# Side-chain replacements in a minibinder against an archaeal DUF86 protein

The site on this DUF86 domain-containing protein from a Thermoprotei archaeon posed a mixed chemical problem. A loop rich in hydrophobic residues lay beside helices bearing aromatic rings, glutamates and lysines. A binder had to cover the nonpolar surface without stranding the charges around it.

Target sequence: MKLNWKEIKKLCIIRLKHLLNLLEKYGYSCKLTINDIEIWFSAPTFYPNIIPDVELDALLLHEIIELCEIKKMKIPLTHDIFIKYSNEVELAHAISLRIQLPIAMDFKWKKFIRTYAKLIREYLNEDLPEHIRNTYRKILNEYQEALKLIS

Starting minibinder, 91 residues: FFMLARHASMEFYAFLDRLKERIERRAGSGNFLERLTPEDFREVQEEMERILEKFRKRAKDFYLSEELVEQVVEELRRFLREEFFELLSEN

Backbone model:
């Protein structure tokens, strides 16, 4: 299956209500509009046309949670968000991984959990602010434990 | 994954900002493009290849085949090249 970034944005919009309801069942609330999603996917960065080999709903949910965390931080959703607020986006990304893990375990998204455990290890090799590094270390342990439980 | 793409993009934007500042401080006449040297172009190519190799190594965890990884790496190469050309056209 070949999905590109435009189709991921479209699917996030189409499934927004469903994904927010799913998050609510797991105790996570946020409010997003379609306009929030439009802005999020319009910021300049590389958007691959070949989607990674992980469960599609895991990708959609990840973006929704990350955007929710950005809104909770009260960071303006602007075109230059990845340049101006890179540390905050990094933290939102880390928090999204933590929040979605119980959902990923219940849905048995093994590809997502396995792949992102490897990715988190790579992120720990980056020069990160200490609080972000500490967050990734905790998340890596959680993902590694999750892999034991669903293998 | 999308954070991996963001890291590559942000790394290149930071490099382009440093390059722009260096070119703007350089003594001489002419616009931004006229002040670039062959060495500047080589430096851009070297930085692009460094970013691409780092991305390739990490992307292997996300794709089933080396062929797909190389396709995504080539997409990123085109993106970085276009961003450099945008810098040239805007200055």
């Amino acid at each position: 299956m070949k999905l590109n970034w435009k189709e991921i944005k479209k699917l996030c919009i189409i499934r927004l209500k469903h994904l927010l309801n799913l998050l609510e069942k797991y105790g996570y609330s946020c409010k997003l509009t379609i306009n929030d999603i439009e802005i999020w996917f319009s910021a300049p960065t590389f958007y691959p046309n070949i989607i990674p080999d992980v469960e599609l709903d895991a990708l959609l949910l990840h973006e929704i949670i990350e955007l929710c965390e950005i809104k909770k931080m009260k960071i303006p959703l602007t075109h230059d968000i990845f340049i101006k607020y890179s540390n905050e986006v990094e933290l939102a990304h880390a928090i999204s991984l933590r929040i979605q893990l119980p959902i990923a375990m219940d849905f048995k998204w093994k590809k997502f959990i396995r792949t992102y455990a490897k990715l988190i290890r790579e992120y720990l090799n980056e020069d990160l602010p200490e609080h972000i590094r500490n967050t990734y270390r905790k998340i890596l342990n959680e993902y590694q434990e999750a892999l034991k439980l669903i293998s | 994954f999308f954070m991996l793409a963001r890291h590559a993009s942000m790394e290149f934007y930071a490099f382009l900002d440093r390059l722009k500042e260096r070119i703007e401080r350089r003594a001489g006449s002419g616009n931004f493009l006229e002040r670039l040297t062959p060495e500047d172009f080589r430096e851009v190519q070297e930085e692009m290849e460094r970013i691409l190799e780092k991305f390739r190594k990490r992307a292997k965890d996300f794709y089933l085949s080396e062929e797909l990884v190389e396709q995504v790496v080539e997409e990123l190469r085109r993106f970085l090249r276009e961003e450099f050309f945008e810098l040239l056209s805007e200055n």

All structures and effects described here came from computational comparison of the designs, and none was measured. Each trial modified the current lead, initially the starting design. Target residues are labelled as such; all others belong to the binder.

## Trial 1: Ser9→Gly, Met10→Thr

Replacing Ser9 with Gly and Met10 with Thr was predicted to weaken binding greatly. In the first helix, Ser9 had hydrogen-bonded to target Thr45 and the backbone of target Phe46, while Met10 lay against target Phe82 and Ile83. The variant could not be placed reliably. Glycine lacks a hydroxyl and destabilizes helices, a possible but unisolated cause.

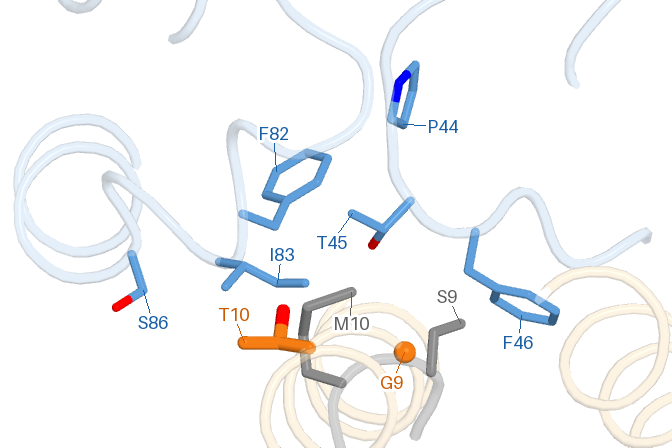
Ser9→Gly and Met10→Thr near target Thr45, Phe46, Phe82 and Ile83, with old side chains gray, new ones orange and target residues blue. Throughout, dashed lines are the polar contacts of just the one model drawn; the discussion ignores those that don't recur across predictions.

## Trial 2: Met3→His, Tyr63→Asp

With Met3→His and Tyr63→Asp, predicted binding was much weaker. Met3 had rested on target Val89, Glu90, His93 and Tyr123. The loop residue Tyr63 had covered target Ile50 and hydrogen-bonded to its backbone. No dependable complex emerged; a short, charged aspartate may have been a poor cover for isoleucine.

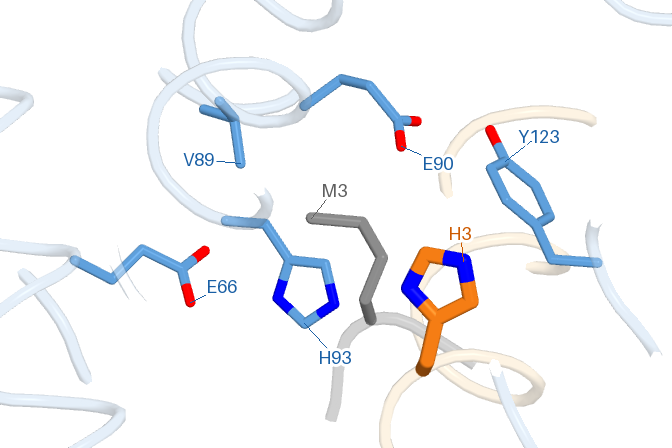
Met3→His near target Val89, Glu90, His93 and Tyr123.

## Trial 3: Met10→Thr, Lys57→Arg, Val72→Leu

Together, Met10→Thr, Lys57→Arg and Val72→Leu gave far weaker predicted binding. Besides shortening position 10, they altered Lys57, which had no stable target partner, and Val72, which met target Phe46 and Ile50 from the third helix. The binder's position became uncertain, and the old contacts did not explain why.

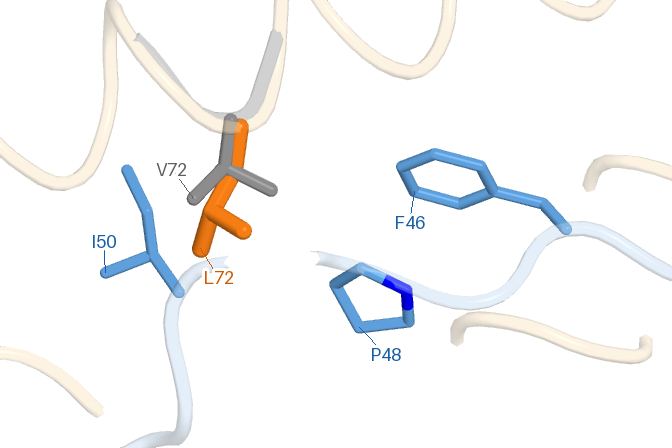
Val72→Leu, overlaid on the earlier design's pose, near target Phe46, Pro48 and Ile50.

## Trial 4: Met10→Thr, Lys54→Ala

Pairing Met10→Thr with Lys54→Ala was predicted to weaken binding sharply. Lys54, in the second helix, had formed a salt bridge with target Glu126, which alanine cannot do. Without a credible pose, that loss could not be separated from the change beside target Phe82.

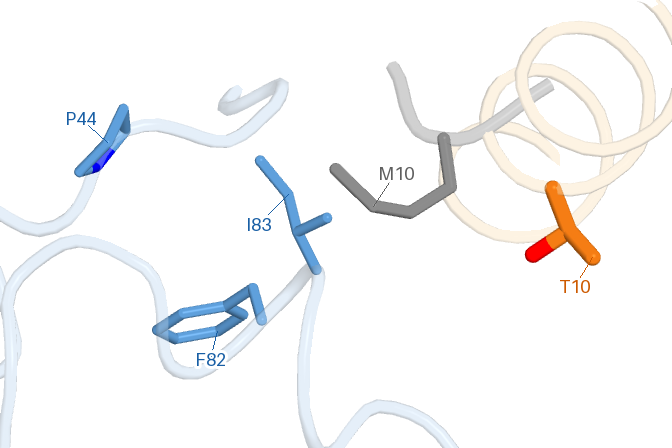
Met10→Thr near target Pro44, Phe82 and Ile83.

## Trial 5: Leu4→Val, Ser9→Gly

Predicted binding was far weaker after Leu4→Val and Ser9→Gly. Leu4 had only grazed target Tyr123, whereas Ser9 supplied hydrogen bonds to the target loop. The complex was again unresolved with glycine here, though valine's modest helix preference might also have contributed.

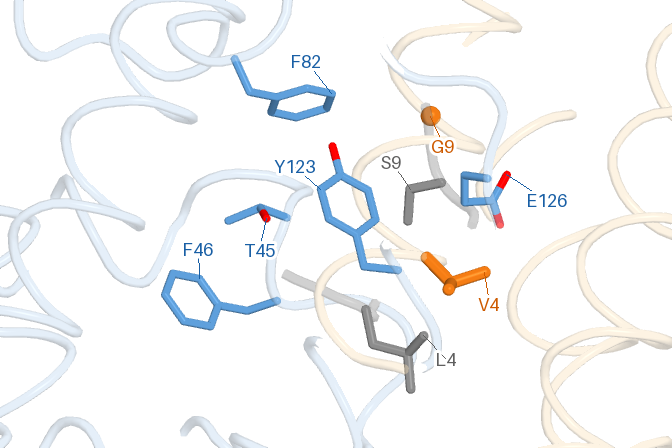
Leu4→Val and Ser9→Gly near target Thr45, Phe46 and Tyr123.

## Trial 6: Ala5→Ser, Phe55→His, Phe62→Asn

The combination of Ala5→Ser, Phe55→His and Phe62→Asn was predicted to weaken binding severely. Ala5 had touched target Phe46, which Phe55 only brushed. Phe62 had reached from the binder's loop to target Pro52, Thr115, Tyr116 and Leu119. All three sites became more polar, plausibly costing hydrophobic burial, but no trustworthy pose was available to confirm this.

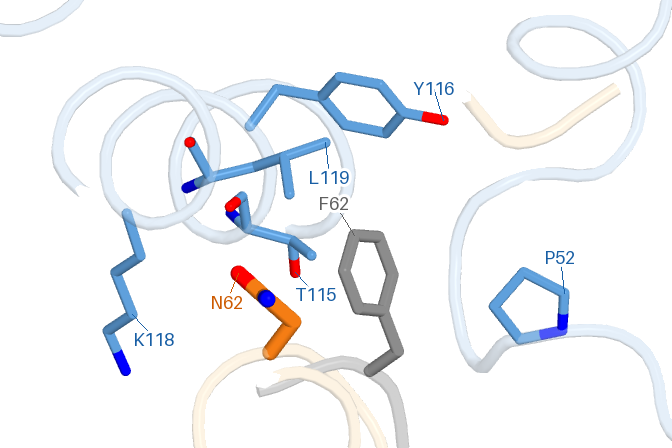
Phe62→Asn, overlaid on the earlier design's pose, near target Pro52, Thr115, Tyr116 and Leu119.

## Trial 7: Ala5→Gln, Tyr63→Ile

Ala5→Gln with Tyr63→Ile left predicted binding much weaker, and the pose undetermined. Glutamine may have crowded target Phe46, where a methyl group had fitted. Isoleucine kept position 63 hydrophobic but lacked tyrosine's ring and hydroxyl for engaging target Ile50.

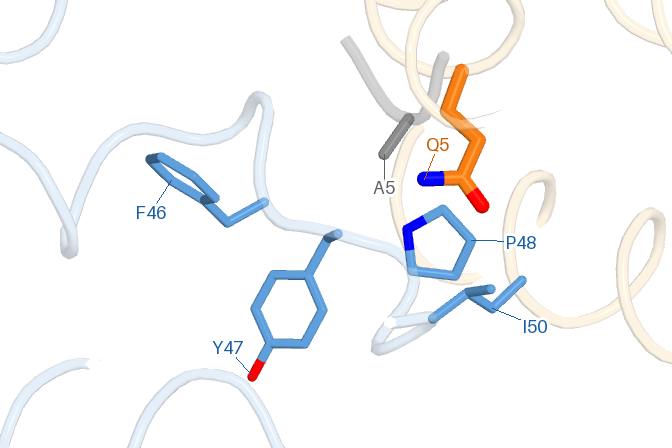
Ala5→Gln near target Phe46, Tyr47, Pro48 and Ile50.

## Trial 8: Met3→His, Met10→Thr

Combining Met3→His and Met10→Thr was predicted to strengthen binding, and this variant became the current lead. His3 kept contact with target His93 and Tyr123 and added a hydrogen bond to the tyrosine. Thr10 exchanged methionine's packing for a hydrogen bond to the backbone of target Phe82. Elsewhere, Asp61 gained a salt bridge with target Lys118, while Val72 left target Ile50.

The new polar groups apparently found suitable partners, although neither replacement could be credited alone. Both had appeared in much weaker variants, so those earlier outcomes probably depended on the accompanying changes.

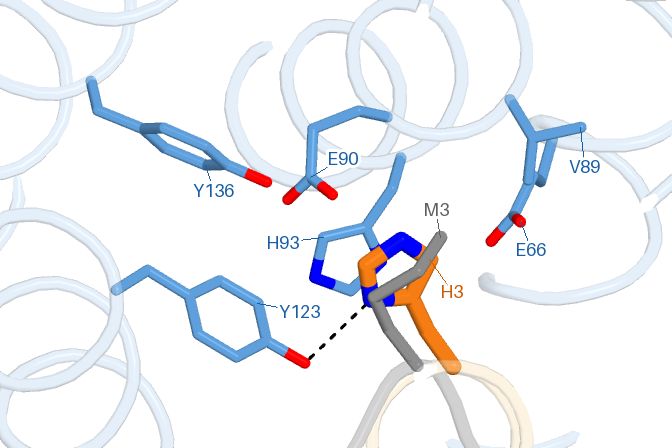
Met3→His near target Glu90, His93 and Tyr123.

## Trial 9: Phe2→Met, Tyr63→Asp, Leu64→Tyr

Against the new lead, Phe2→Met, Tyr63→Asp and Leu64→Tyr gave much weaker predicted binding. Phe2 had nestled among target Trp5, Ile8, Phe41, Pro48 and Glu63. Tyr63 had covered target Ile50, Ile51 and Pro52, with Leu64 beside target Asp53. No convincing arrangement remained, perhaps because two well-packed rings had been removed at once.

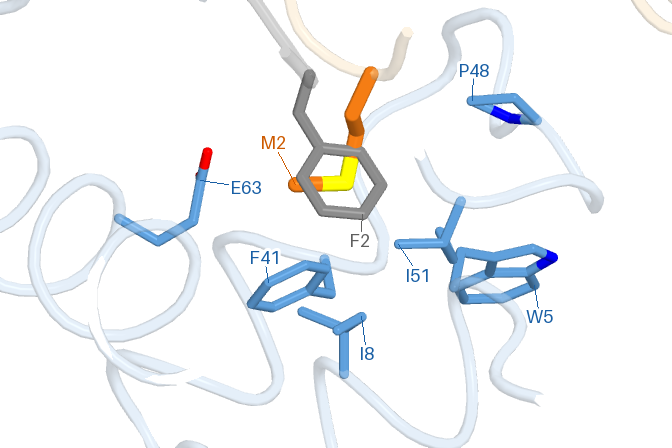
Phe2→Met, overlaid on the earlier design's pose, near target Trp5, Ile8, Phe41 and Pro48.

## Trial 10: Phe1→Met, Leu68→Met

Methionine in place of both Phe1 and Leu68 was predicted to weaken binding greatly. Phe1 had lain on target Pro48 and Pro52, its backbone hydrogen-bonded to target Tyr116; Leu68 scarcely reached target Ile50. The variant's placement was unreliable. Aromatic rings stack well on proline, making Phe1 the likelier loss.

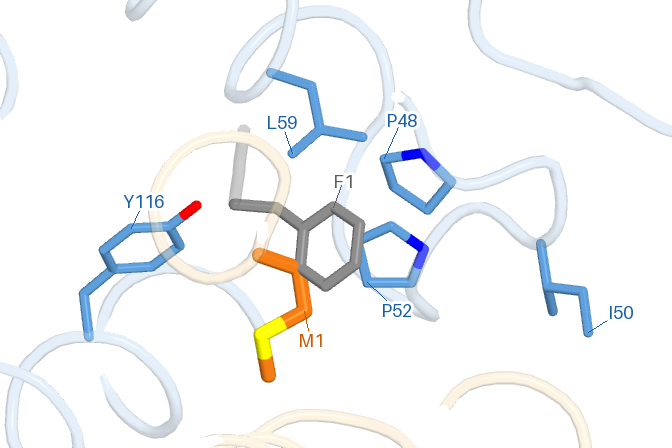
Phe1→Met, overlaid on the earlier design's pose, near target Pro48, Pro52 and Tyr116.

## Trial 11: Arg58→Tyr, Glu75→Gln

After Arg58→Tyr and Glu75→Gln, predicted binding was far weaker. Tyr58 stayed against target Glu122 and Tyr123, but traded arginine's salt bridge with target Glu126 for a hydrogen bond, and lost target Leu119 and the backbone bond to target Glu122. Gln75 preserved the bond to the backbone of target Asn49 but lost target Ile50. Phe2 also slipped from target Ile8 and Phe41. Removing a positive charge from this acidic patch seemed the more probable cause.

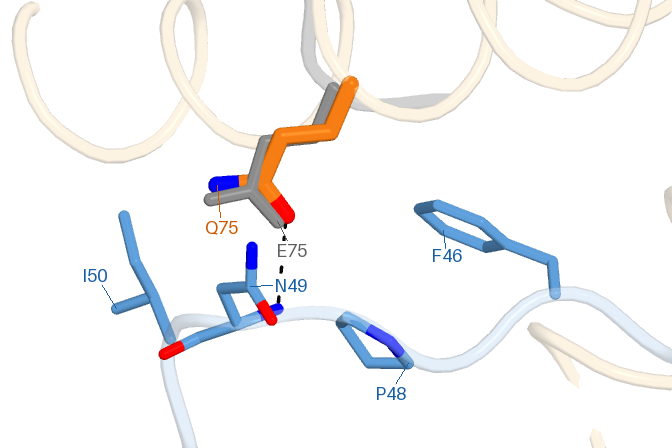
Glu75→Gln near target Phe46, Asn49 and Ile50.

## Trial 12: Tyr13→Arg, Tyr63→Asp

Tyr13→Arg plus Tyr63→Asp was predicted to weaken binding drastically. The tyrosines had covered target Ile83 and the target's Ile50–Pro52 stretch, respectively, so both replacements put charges where nonpolar contacts had been. As in the earlier Asp63 variants, no clear pose formed.

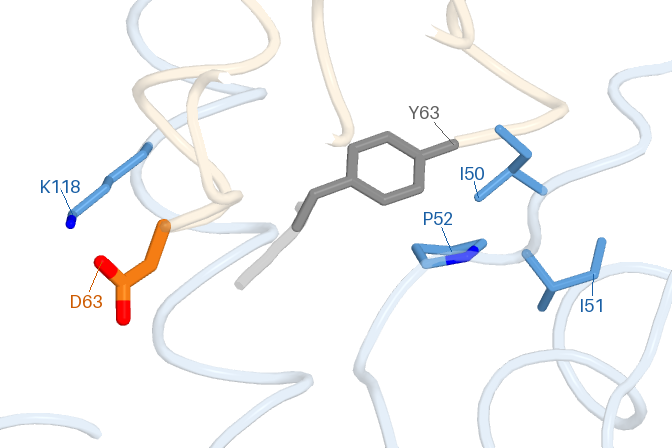
Tyr63→Asp, overlaid on the earlier design's pose, near target Ile50, Ile51 and Pro52.

## Trial 13: Ser9→Lys, Tyr13→Asn, Val72→Ala

Much weaker predicted binding followed Ser9→Lys, Tyr13→Asn and Val72→Ala. Lysine may have been too long for serine's place against target Thr45. The other replacements shortened side chains that had touched target Ile83 and Phe46. With the complex poorly defined, these possibilities remained entangled.

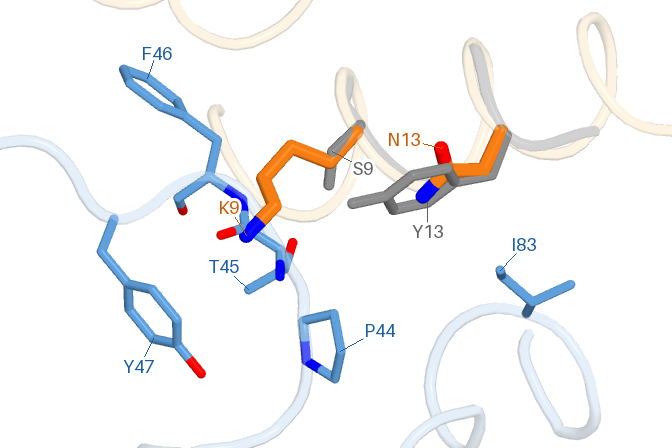
Ser9→Lys and Tyr13→Asn, overlaid on the earlier design's pose, near target Thr45, Phe46 and Ile83.

## Trial 14: Asp61→Leu, Val72→Leu

With Asp61→Leu and Val72→Leu, predicted binding was stronger, and both were carried into the current lead. Leu61 gave up the salt bridge to target Lys118 but packed against that lysine and target Leu119, while its backbone hydrogen-bonded to target Thr115. Leu72 met target Pro48 and Ile50, where valine had touched target Phe46. Added nonpolar contact seemingly outweighed the lost salt bridge and the hydrogen bonds that His3 and His7 also surrendered.

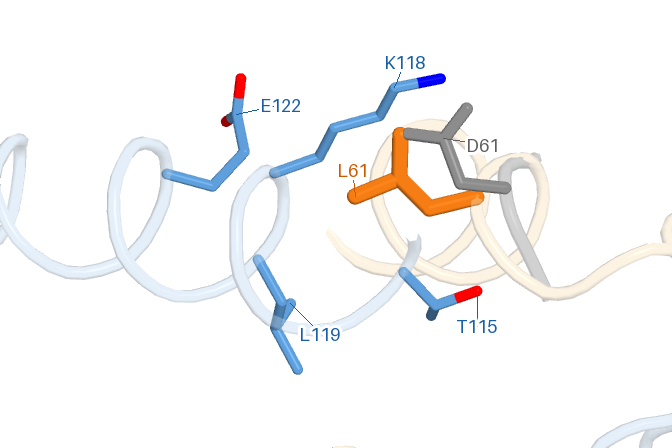
Asp61→Leu near target Thr115, Lys118, Leu119 and Glu122.

## Trial 15: Tyr13→Gln, Lys57→Arg, Leu68→Glu

The set Tyr13→Gln, Lys57→Arg and Leu68→Glu was predicted to strengthen binding and became the current lead. Gln13 retained contact with target Ile83, and Arg57 kept the salt bridge that lysine had by then formed with target Glu122. Glu68 still touched target Ile50 and added a salt bridge to target Lys2. Tyr63 also gained a backbone hydrogen bond with target Asp53, while Leu61 lost its bond to target Thr115. The new charge pair was a plausible contributor, though it was never tested alone.

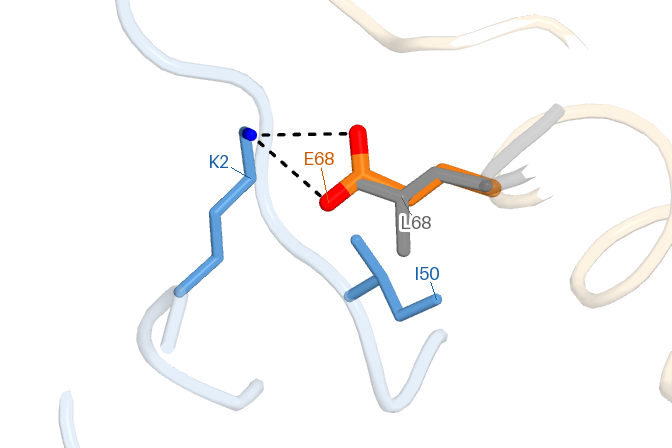
Leu68→Glu near target Lys2 and Ile50.

## Trial 16: Phe2→Leu, Gln71→Arg, Arg81→Glu

Predicted binding was weaker with Phe2→Leu, Gln71→Arg and Arg81→Glu. Leu2 kept target Phe41, Pro48 and Glu63 but no longer reached target Trp5, Ile8 or Ile51. Position 71 stayed on target Ile50, and position 81 had no lasting target contact either way. Arg6 also lost its salt bridge with target Glu66. An underfilled pocket at position 2 was the most direct interpretation.

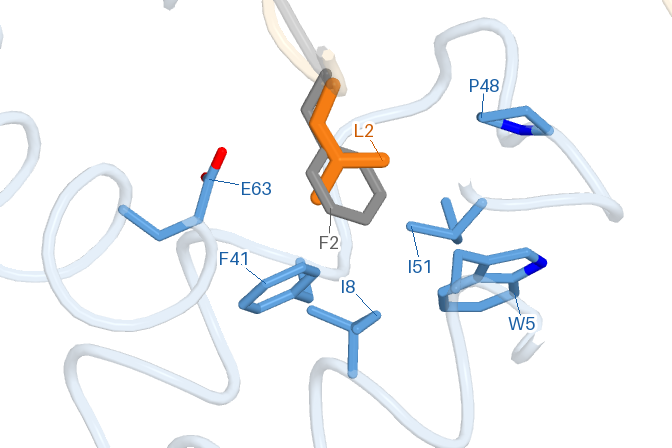
Phe2→Leu near target Trp5, Ile8, Phe41, Pro48 and Ile51.

## Trial 17: Phe2→Met, Thr10→Gln, Leu61→Trp

Introducing Phe2→Met, Thr10→Gln and Leu61→Trp was predicted to weaken binding heavily, leaving no reliable pose. The pocket by target Trp5 again lost its ring, and the hydroxyl facing the backbone of target Phe82 disappeared. Tryptophan may also have been too bulky beside target Lys118, Leu119 and Glu122.

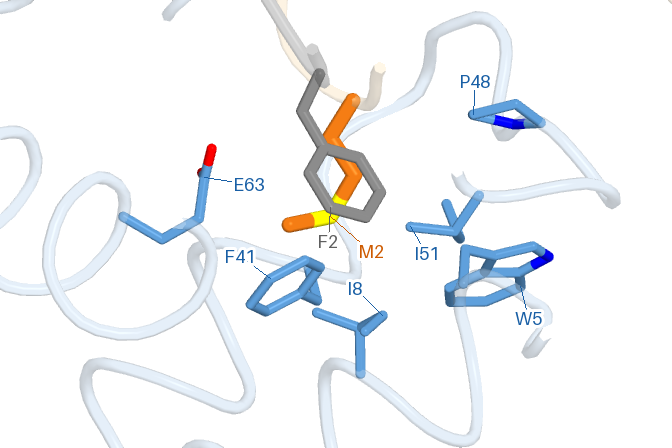
Phe2→Met, overlaid on the earlier design's pose, near target Trp5, Phe41, Pro48 and Ile51.

## Trial 18: Thr10→Pro, Leu61→Met

Thr10→Pro and Leu61→Met made predicted binding far weaker, and the binder's position was uncertain. Proline could not reproduce threonine's hydrogen bond to target Phe82 and probably distorted the first helix. Methionine seemed a milder change beside target Lys118 and Leu119, but its own effect stayed unknown.

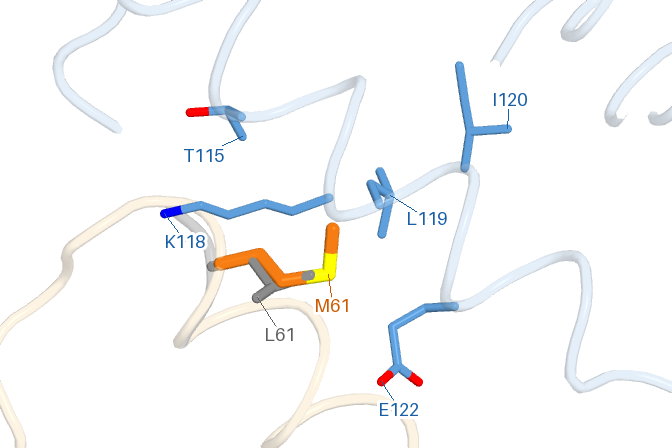
Leu61→Met, overlaid on the earlier design's pose, near target Lys118, Leu119 and Glu122.

## The final design

The best design was that of trial 15, carrying Met3→His, Met10→Thr, Tyr13→Gln, Lys57→Arg, Asp61→Leu, Leu68→Glu and Val72→Leu. Its interface was modelled with confidence, and its predicted binding was far stronger than the starting design's.

Final sequence: FFHLARHASTEFQAFLDRLKERIERRAGSGNFLERLTPEDFREVQEEMERILEKFRRRAKLFYLSEEEVEQLVEELRRFLREEFFELLSEN

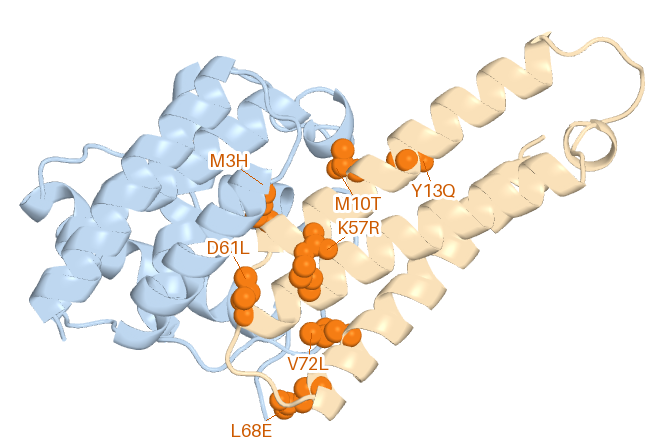
The final complex, with the target pale blue, the binder pale orange and side chains differing from the start as orange spheres.

## What the target wanted from a binder

The predictions favored aromatic side chains around the target's hydrophobic loop: Phe1 on its prolines, Phe2 by target Trp5 and Phe41, Phe62 between target Pro52 and Leu119, and Tyr63 along the loop's end. Leucines at 61 and 72 extended this coverage. Small Ala5 and Ser9 suited the close approach to target Phe46 and Thr45, while His3 and Thr10 offered hydrogen bonds to target Tyr123 and the backbone of target Phe82.

Complementary charges completed the modelled interface. Arg6 faced target Glu63 and Glu66; Lys54, Arg57 and Arg58 faced target Glu122 and Glu126; and Glu68 paired with target Lys2.

The predictions disfavored variants that removed those four rings, neutralized position 54 or 58, made position 5 polar, put glycine or lysine at 9, or put proline at 10. Because replacements always came in groups, these preferences remained inferences. Context mattered too: all three replacements of the much weaker trial 3 variant ended up in the final design.